Designing a minibinder against a putative archaeal adenylate kinase

The target is a putative adenylate kinase from a Euryarchaeota archaeon, and the sequence used here may be one domain of the protein.

Target sequence: MMRIGLTGTPGVGKTAVASILSDRFTVIKIVDLAAEKGYLGPIDDEFGAKEIDIESLASTLEKEWHEPPDNTTVIEGHLSHYLPCDLVIVLRCAPDILRSRLNQRGYPEWKINDNVEWELLGGPWNEIGSDHVPWIEFDTTGSRPEEICDMIQKSLDSELEGTESSSVLDWAEDIGGS

The site combines a helical stretch, where acidic Asp114 and Glu117 lie beside hydrophobic Trp118, Leu121 and Trp125, with a loop and short helix running from Glu164 to Ile175. The binder is a helical minibinder of 77 residues that faces this surface with its first and third helices.

Starting binder: RDKRIAAIKVLMALRPKIREMGKEGKTTAEIVEANKELFDDFLSKVDDIEDEKQKENQIKKINYLLKKHVKDGKPLN

Structure prediction before any mutation:
Amino acid sequence: MMRIGLTGTPGVGKTAVASILSDRFTVIKIVDLAAEKGYLGPIDDEFGAKEIDIESLASTLEKEWHEPPDNTTVIEGHLSHYLPCDLVIVLRCAPDILRSRLNQRGYPEWKINDNVEWELLGGPWNEIGSDHVPWIEFDTTGSRPEEICDMIQKSLDSELEGTESSSVLDWAEDIGGS
Amino acid sequence: RDKRIAAIKVLMALRPKIREMGKEGKTTAEIVEANKELFDDFLSKVDDIEDEKQKENQIKKINYLLKKHVKDGKPLN
Repeated sequence: MMRIGLTGTPGVGKTAVASILSDRFTVIKIVDLAAEKGYLGPIDDEFGAKEIDIESLASTLEKEWHEPPDNTTVIEGHLSHYLPCDLVIVLRCAPDILRSRLNQRGYPEWKINDNVEWELLGGPWNEIGSDHVPWIEFDTTGSRPEEICDMIQKSLDSELEGTESSSVLDWAEDIGGS
Repeated sequence: RDKRIAAIKVLMALRPKIREMGKEGKTTAEIVEANKELFDDFLSKVDDIEDEKQKENQIKKINYLLKKHVKDGKPLN
């Protein structure tokens, strides 16, 4: 039994994957966890960002999370890789598809550009720590959420065997190199 | 340890510098000079990458940022 951070650039499909994973695992949204622990700040303004005191949340959870959970628990949210989980799952999405998905959400163009650029440059991987737990990733570009969940389950069943060899997608080959 | 991740981390530190100075109308040369330590660190991390294709990809990323956010759009080299 372990705690898993499900992270990724906004628009990669975290919510859809988390919904399916909830059939087998306990799934908690990071904003709900932050609210429960008293670390969700004022939310007015900054409409794209719900303010989480992620440093305090992580510090509190380090003090509380000494025993494995009763059931494997997934913490879903783009800041979940800051929490003291046992494994981080990063969802990735090709920049042009991510742009399309963010457009469908009605994000303003500056926010779409910002997120697409962040994903192009490596997404959550730029925030990995020195002595990190295992991080694995899955490409949601051409796969349904159900297929992604099947791949996640296979990786967990194989104790992450072989997942390091596919560990960091690099979208730079898609920049159109000539 | 994946040496690409080290390069990505420095690149992401450079990203806000490039975007902000590009909005101010600075050229690539001016941005590199103003942030020489970070650019040197990035290139050092890229040099540590063993695979030549992966090195090229990191250079493509920083050149993408320069082309997109900087008026003269000139690449690093």

All structures and changes in binding described here come from computation, and no experiment has confirmed them. Each candidate mutates the reference, meaning the best design so far, and is compared with it. Residues numbered above 100 belong to the target, and the others to the binder.

When K9E and L65Q are introduced into the starting design, predicted binding declines sharply, with no reliable pose. In the reference, Lys9 lies against Asn126 and Ile128 and hydrogen-bonds to the Ile128 backbone, while Leu65 touches Glu117 and Leu121. Glutamate brings negative charge to an acidic target and glutamine makes a hydrophobic contact polar, so either could be responsible.

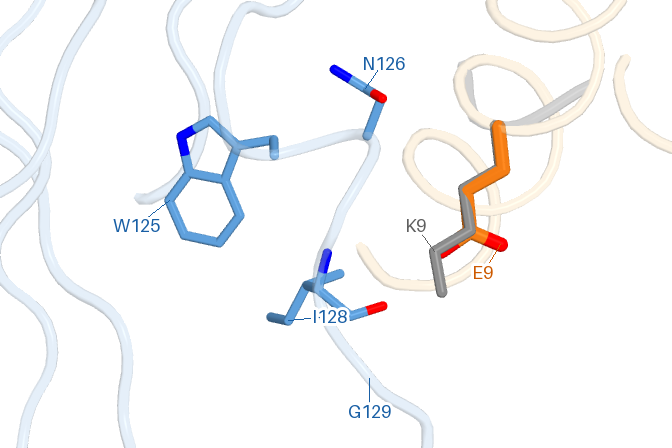
K9E overlaid on the reference pose near Asn126 and Ile128, with the old side chain gray, the new one orange and target residues blue. These views use one predicted model apiece and draw its polar contacts as dashes; a bond that most other predictions lack is treated as absent in the text.

Honestly, the M12F mutant looks like a large improvement in predicted binding. Phe12, in helix 1, meets the same Trp118, Leu121 and Asn126 as methionine did, so the likely explanation is that a rigid aromatic ring fits this patch better than a flexible chain. The binder's Arg1 also gains contact with Trp125, and Lys9 trades packing on Ile128 for a hydrogen bond to the Asn126 backbone. This becomes the reference.

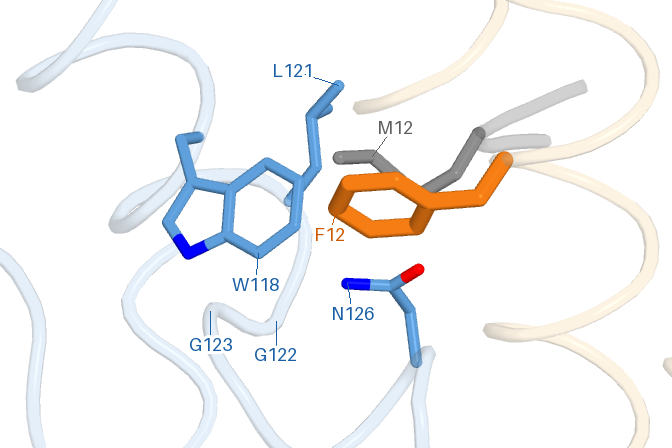
M12F beside the target's Trp118, Leu121 and Asn126.

The R1K and F12L variant shows greatly reduced predicted binding and cannot be placed with confidence. Arg1, at the binder's N-terminus, had rested on Trp125 and Val168 and hydrogen-bonded to the Trp135 backbone. Lysine keeps its charge, whereas leucine gives up the ring that just helped at position 12. That makes F12L the likelier cause, though the two are not separated.

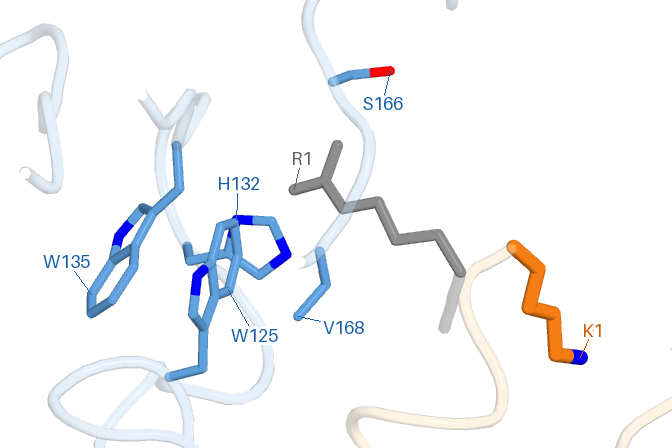
R1K overlaid on the reference pose near Trp125, Trp135 and Val168.

With R4Q and H69Y introduced, binding is predicted to improve. Gln4 keeps arginine's hydrogen bond to the Val168 backbone and adds contact with Ser167, while neighboring Arg1 gains a backbone hydrogen bond with Ser166. In helix 3, Tyr69 touches and hydrogen-bonds to Glu117 as histidine did, although Arg19 and Leu65 lose hold of that glutamate. A closer fit to the target's loop may explain the gain, but neither mutation can be credited alone. Both are carried forward.

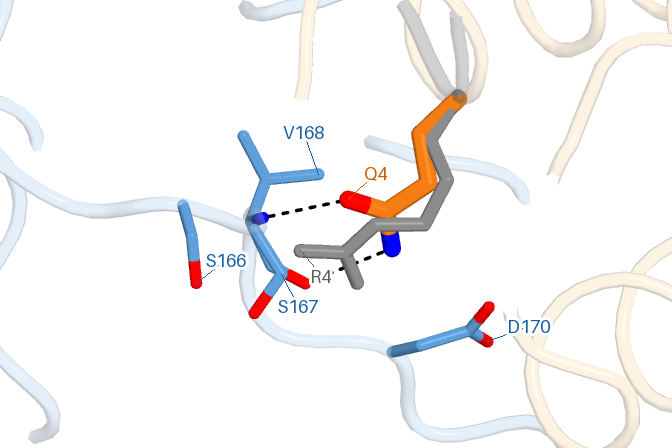
R4Q beside the target's Ser166, Ser167 and Val168.

The Q4E, I8F and N57R mutant looks like a big step backward in the prediction, and it has no dependable pose. Glu4 would lack the side-chain donor with which glutamine can bond to the Val168 backbone. Phe8 could crowd the space that Ile8 fills against Gly122 and Asn126, and Arg57 is much longer than the asparagine beside Asp170 and Ala172. Any of these might be at fault.

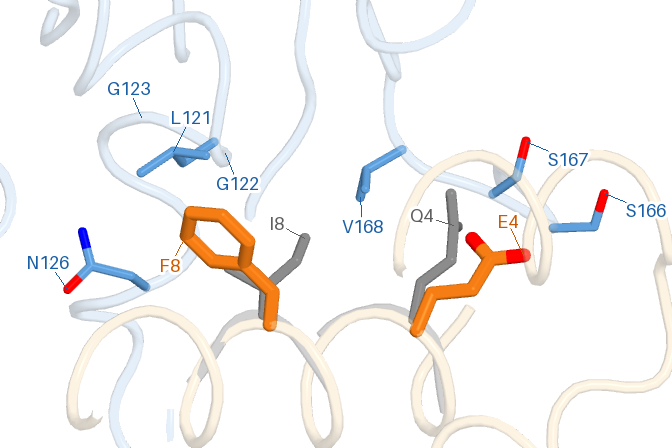
I8F and Q4E overlaid on the reference pose near Gly122, Asn126, Ser167 and Val168.

The K53R and Y64N variant shows much weaker predicted binding, again without a trustworthy pose. Lys53 had formed a salt bridge with Glu173, which arginine could in principle keep. Tyr64 had spread across Glu117, Leu120 and Ile175, a surface that small, polar asparagine could hardly cover. The lost ring is the more plausible cause, though it is not tested alone.

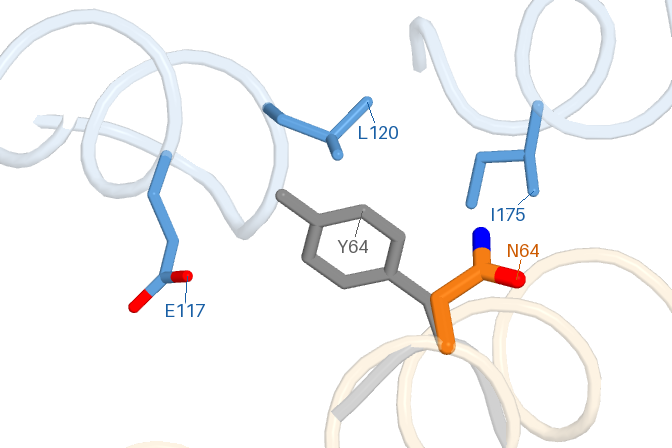
Y64N overlaid on the reference pose near Glu117, Leu120 and Ile175.

When K68T is introduced, predicted binding holds about steady. The Lys68 salt bridge with Glu117 disappears, and Thr68 makes no lasting contact. Meanwhile Tyr64 gains a hydrogen bond to Glu117, and Phe12 reaches Gly122 and Gly123. The bridge seems dispensable, perhaps because Glu117 has other partners, including Arg15 and Tyr69. With no clear gain, the reference keeps Lys68.

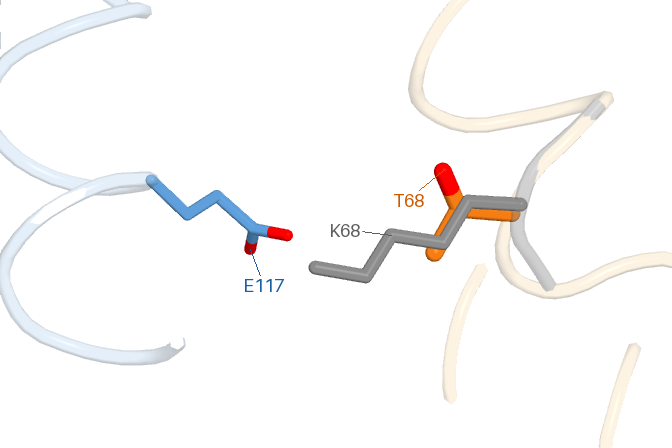
K68T beside the target's Glu117.

The Q4M, I8Y and R19K mutant looks like a major step backward in modelled binding. Met4 touches Val168 and Asp170 but loses the backbone hydrogen bond. Tyr8 leaves Asn126, reaches Leu121 and Val168, and hydrogen-bonds to the Leu169 backbone, while Lys19 keeps the Asp114 salt bridge. Elsewhere, Arg1 loses its bond to Ser166, Lys9 its bond to Asn126, and Leu65 its contact with Leu121. The bulky tyrosine may shift the binder, a reminder that new contacts can cost existing ones.

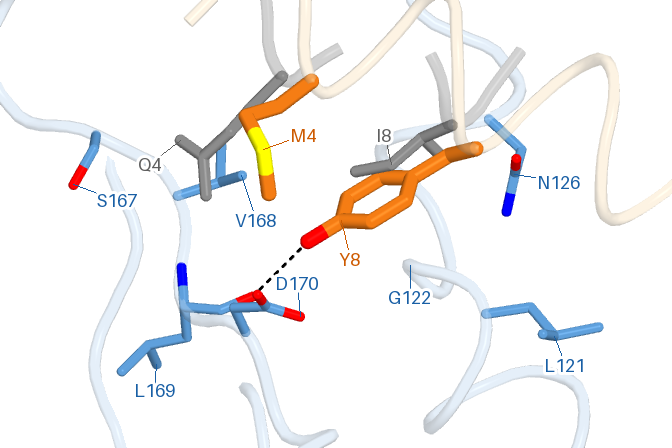
I8Y and Q4M among the target's Leu121, Asn126, Val168 and Leu169.

The R1Y and R15F variant shows greatly reduced binding in the prediction. Tyr1 keeps arginine's packing and the backbone bond with Ser166, but drops the hydrogen bond to Trp135. Phe15 touches Leu121 at the cost of Arg15's salt bridges to Asp114 and Glu117. Leaving that acidic pair without the arginine is probably the larger loss.

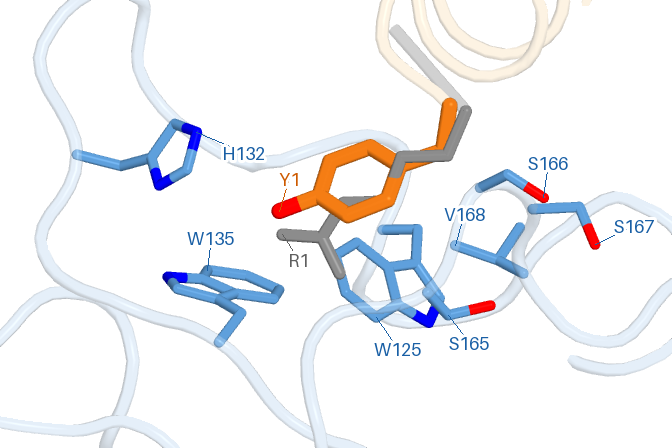
R1Y near the target's Trp125, Trp135 and Ser166.

When R1K, E37D and L43F go into the reference, predicted binding improves. Lys1 still lies against Trp125 and residues 166 to 168, and it exchanges the Trp135 hydrogen bond for a salt bridge with Glu164. Positions 37 and 43, in helix 2, make no stable contact with the target before or after, though they could affect the binder's fold. All three are carried forward, with their shares of the gain unknown. Lysine is evidently acceptable here, which strengthens the earlier suspicion of F12L.

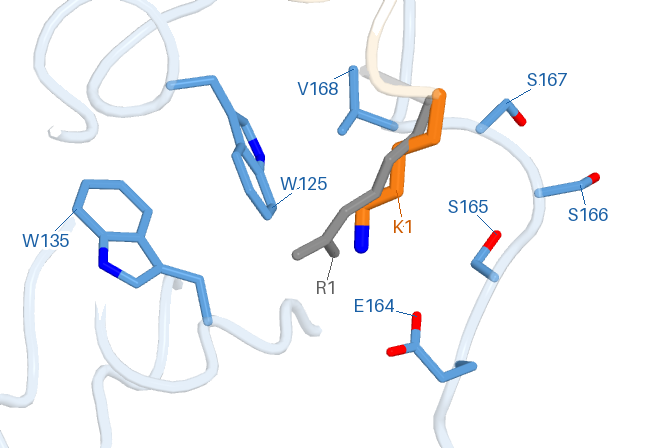
R1K near the target's Trp125, Glu164 and Ser166.

Honestly, the I5L and R19K mutant looks like a step backward in predicted binding. Leu5 touches Trp125 and Val168 as isoleucine did, but nearby Gln4, Ile8 and Lys9 lose packing on Val168, Gly122 and Asn126, respectively. Lys19 now only grazes Asp114. Altered branching at position 5 may unsettle helix 1, or the shorter lysine may hold Asp114 less reliably, although it kept that bridge in an earlier candidate.

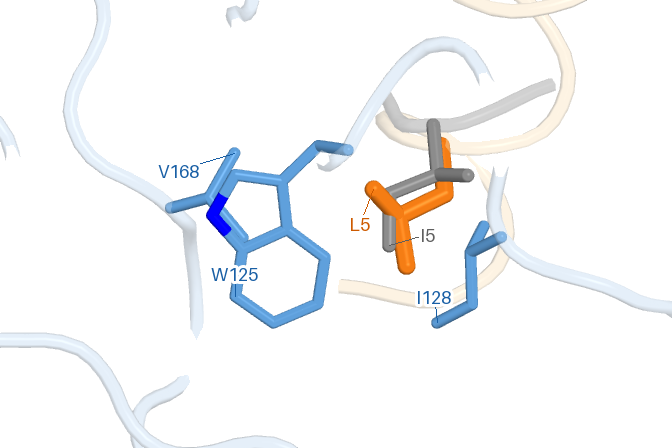
I5L beside the target's Trp125 and Val168.

The I8T variant shows reduced predicted binding. Ile8 had nestled against Gly122 and Asn126, while the smaller, more polar threonine only brushes them and Leu121. Gln58 and Lys61 also lose hydrogen bonds to Asp170 and the Leu121 backbone, although Asn57 gains one to Asp170. Together with the setbacks involving phenylalanine and tyrosine, this suggests that position 8 needs a medium-sized hydrophobic side chain.

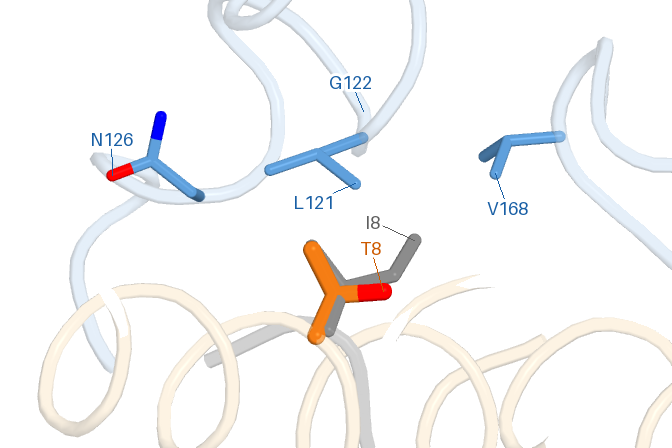
I8T near the target's Leu121, Gly122 and Asn126.

When K53I, N57D and Y69F are introduced, predicted binding falls steeply and the pose becomes uncertain. Ile53 removes a positive charge beside Glu173, Asp57 places a negative one beside Asp170, and Phe69 lacks the hydroxyl that bonds to Glu117. Each plausibly worsens the match to an acidic surface.

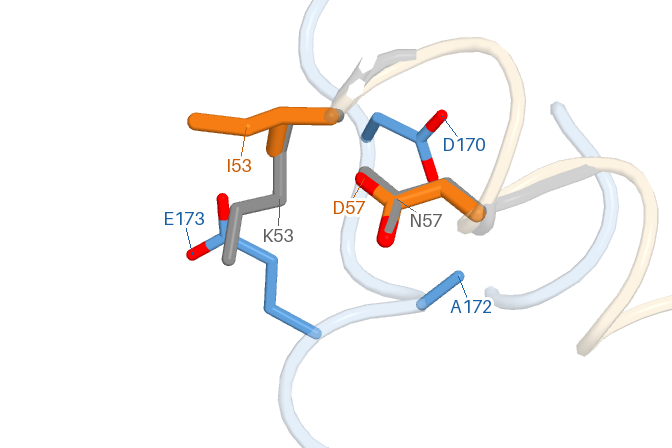
N57D and K53I overlaid on the reference pose near Asp170, Ala172 and Glu173.

The N57W and K61F mutant looks like a large step backward, with no convincing binding pose predicted. Lys61 had lain against Leu121 and Ala172, hydrogen-bonded to the Leu121 backbone and formed a salt bridge with Asp170. Phenylalanine can supply neither polar interaction, and tryptophan may be too large for Asn57's place beside Asp170 and Ala172.

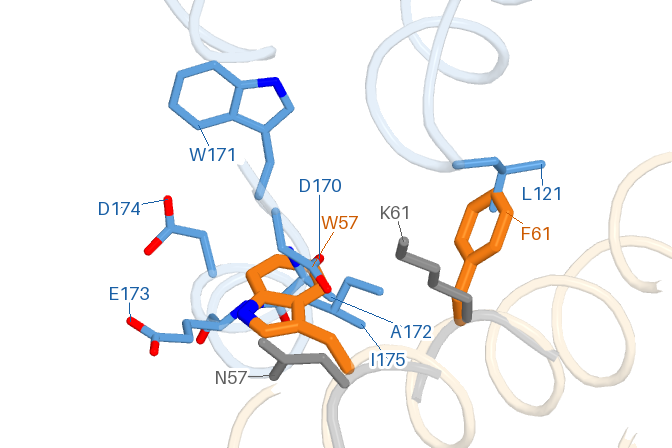
K61F and N57W overlaid on the reference pose near Leu121, Asp170 and Ala172.

The K1R and F12M variant, which restores two starting residues, shows much weaker predicted binding. Arg1 keeps the Glu164 salt bridge and regains the Trp135 bond, but leaves Val168. Met12 has the same neighbors as Phe12, while Lys61 loses its bond to the Leu121 backbone. Since M12F helped greatly on its own, the missing ring probably accounts for much of the decline.

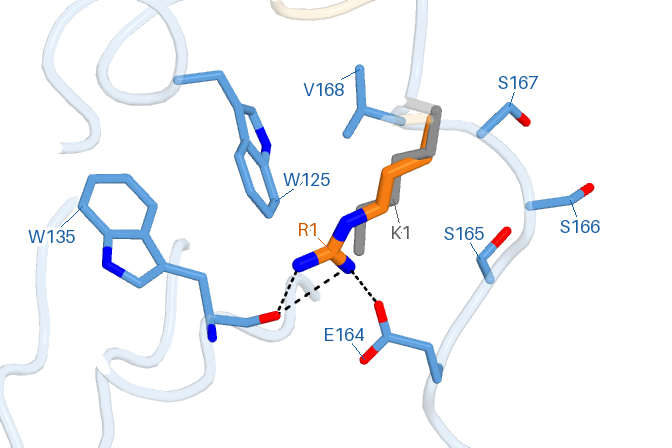
K1R near the target's Trp125, Trp135 and Glu164.

When F12W is introduced, predicted binding declines sharply. Trp12 still meets Trp118, Leu121 and Asn126. Tyr64 gains a hydrogen bond to Glu117, and Lys61 again loses its bond to Leu121. These small changes hardly explain so large a drop, but the bigger ring may fit poorly where phenylalanine fits well.

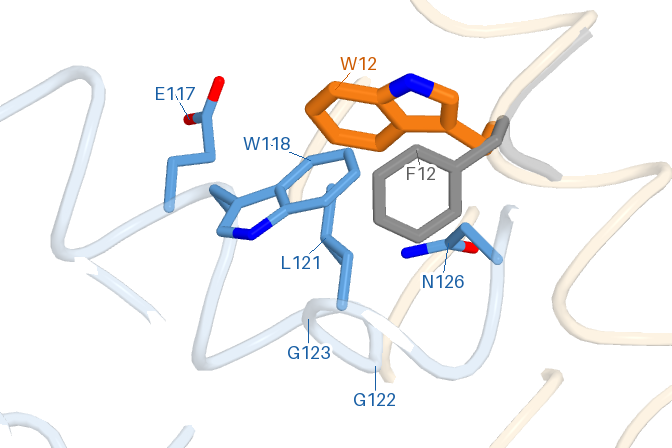
F12W beside the target's Trp118, Leu121 and Asn126.

The best design overall carries R1K, R4Q, M12F, E37D, L43F and H69Y. It is predicted to bind far better than the starting design, and its interface is modelled with confidence.

Final binder: KDKQIAAIKVLFALRPKIREMGKEGKTTAEIVEANKDLFDDFFSKVDDIEDEKQKENQIKKINYLLKKYVKDGKPLN

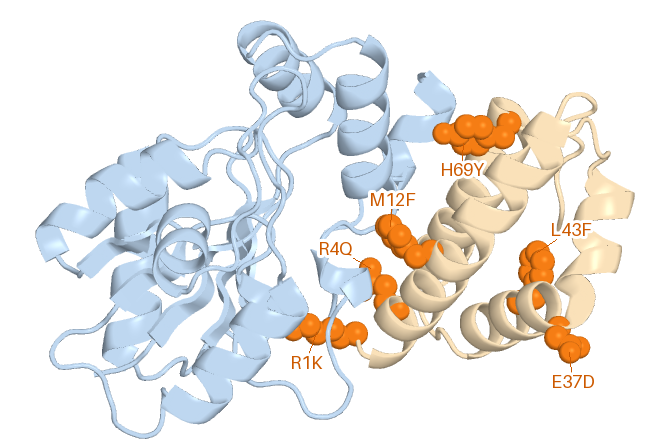
The final complex, with the target pale blue, the binder pale orange and side chains that differ from the start as orange spheres.

For this target, the predictions favor a closely fitted hydrophobic face on helix 1. The firmest evidence is for phenylalanine at position 12, against Trp118, Leu121 and Asn126, and isoleucine at position 8, against Gly122 and Asn126. Ile5, Tyr64 and Leu65 extend the hydrophobic contact, although they are only ever changed alongside other residues.

With the same caveat, the predictions favor positive charges and hydrogen-bond donors around this core: Lys1 at Glu164, Gln4 and Lys9 at the target's backbone, Arg15 and Arg19 at the Asp114 and Glu117 patch, Lys61 at Asp170, and Tyr69 at Glu117. Lys68 appears optional. They disfavor new acidic residues at the interface, aromatic rings in place of Arg15 or Lys61, and side chains larger or smaller than the favored ones at positions 8 and 12.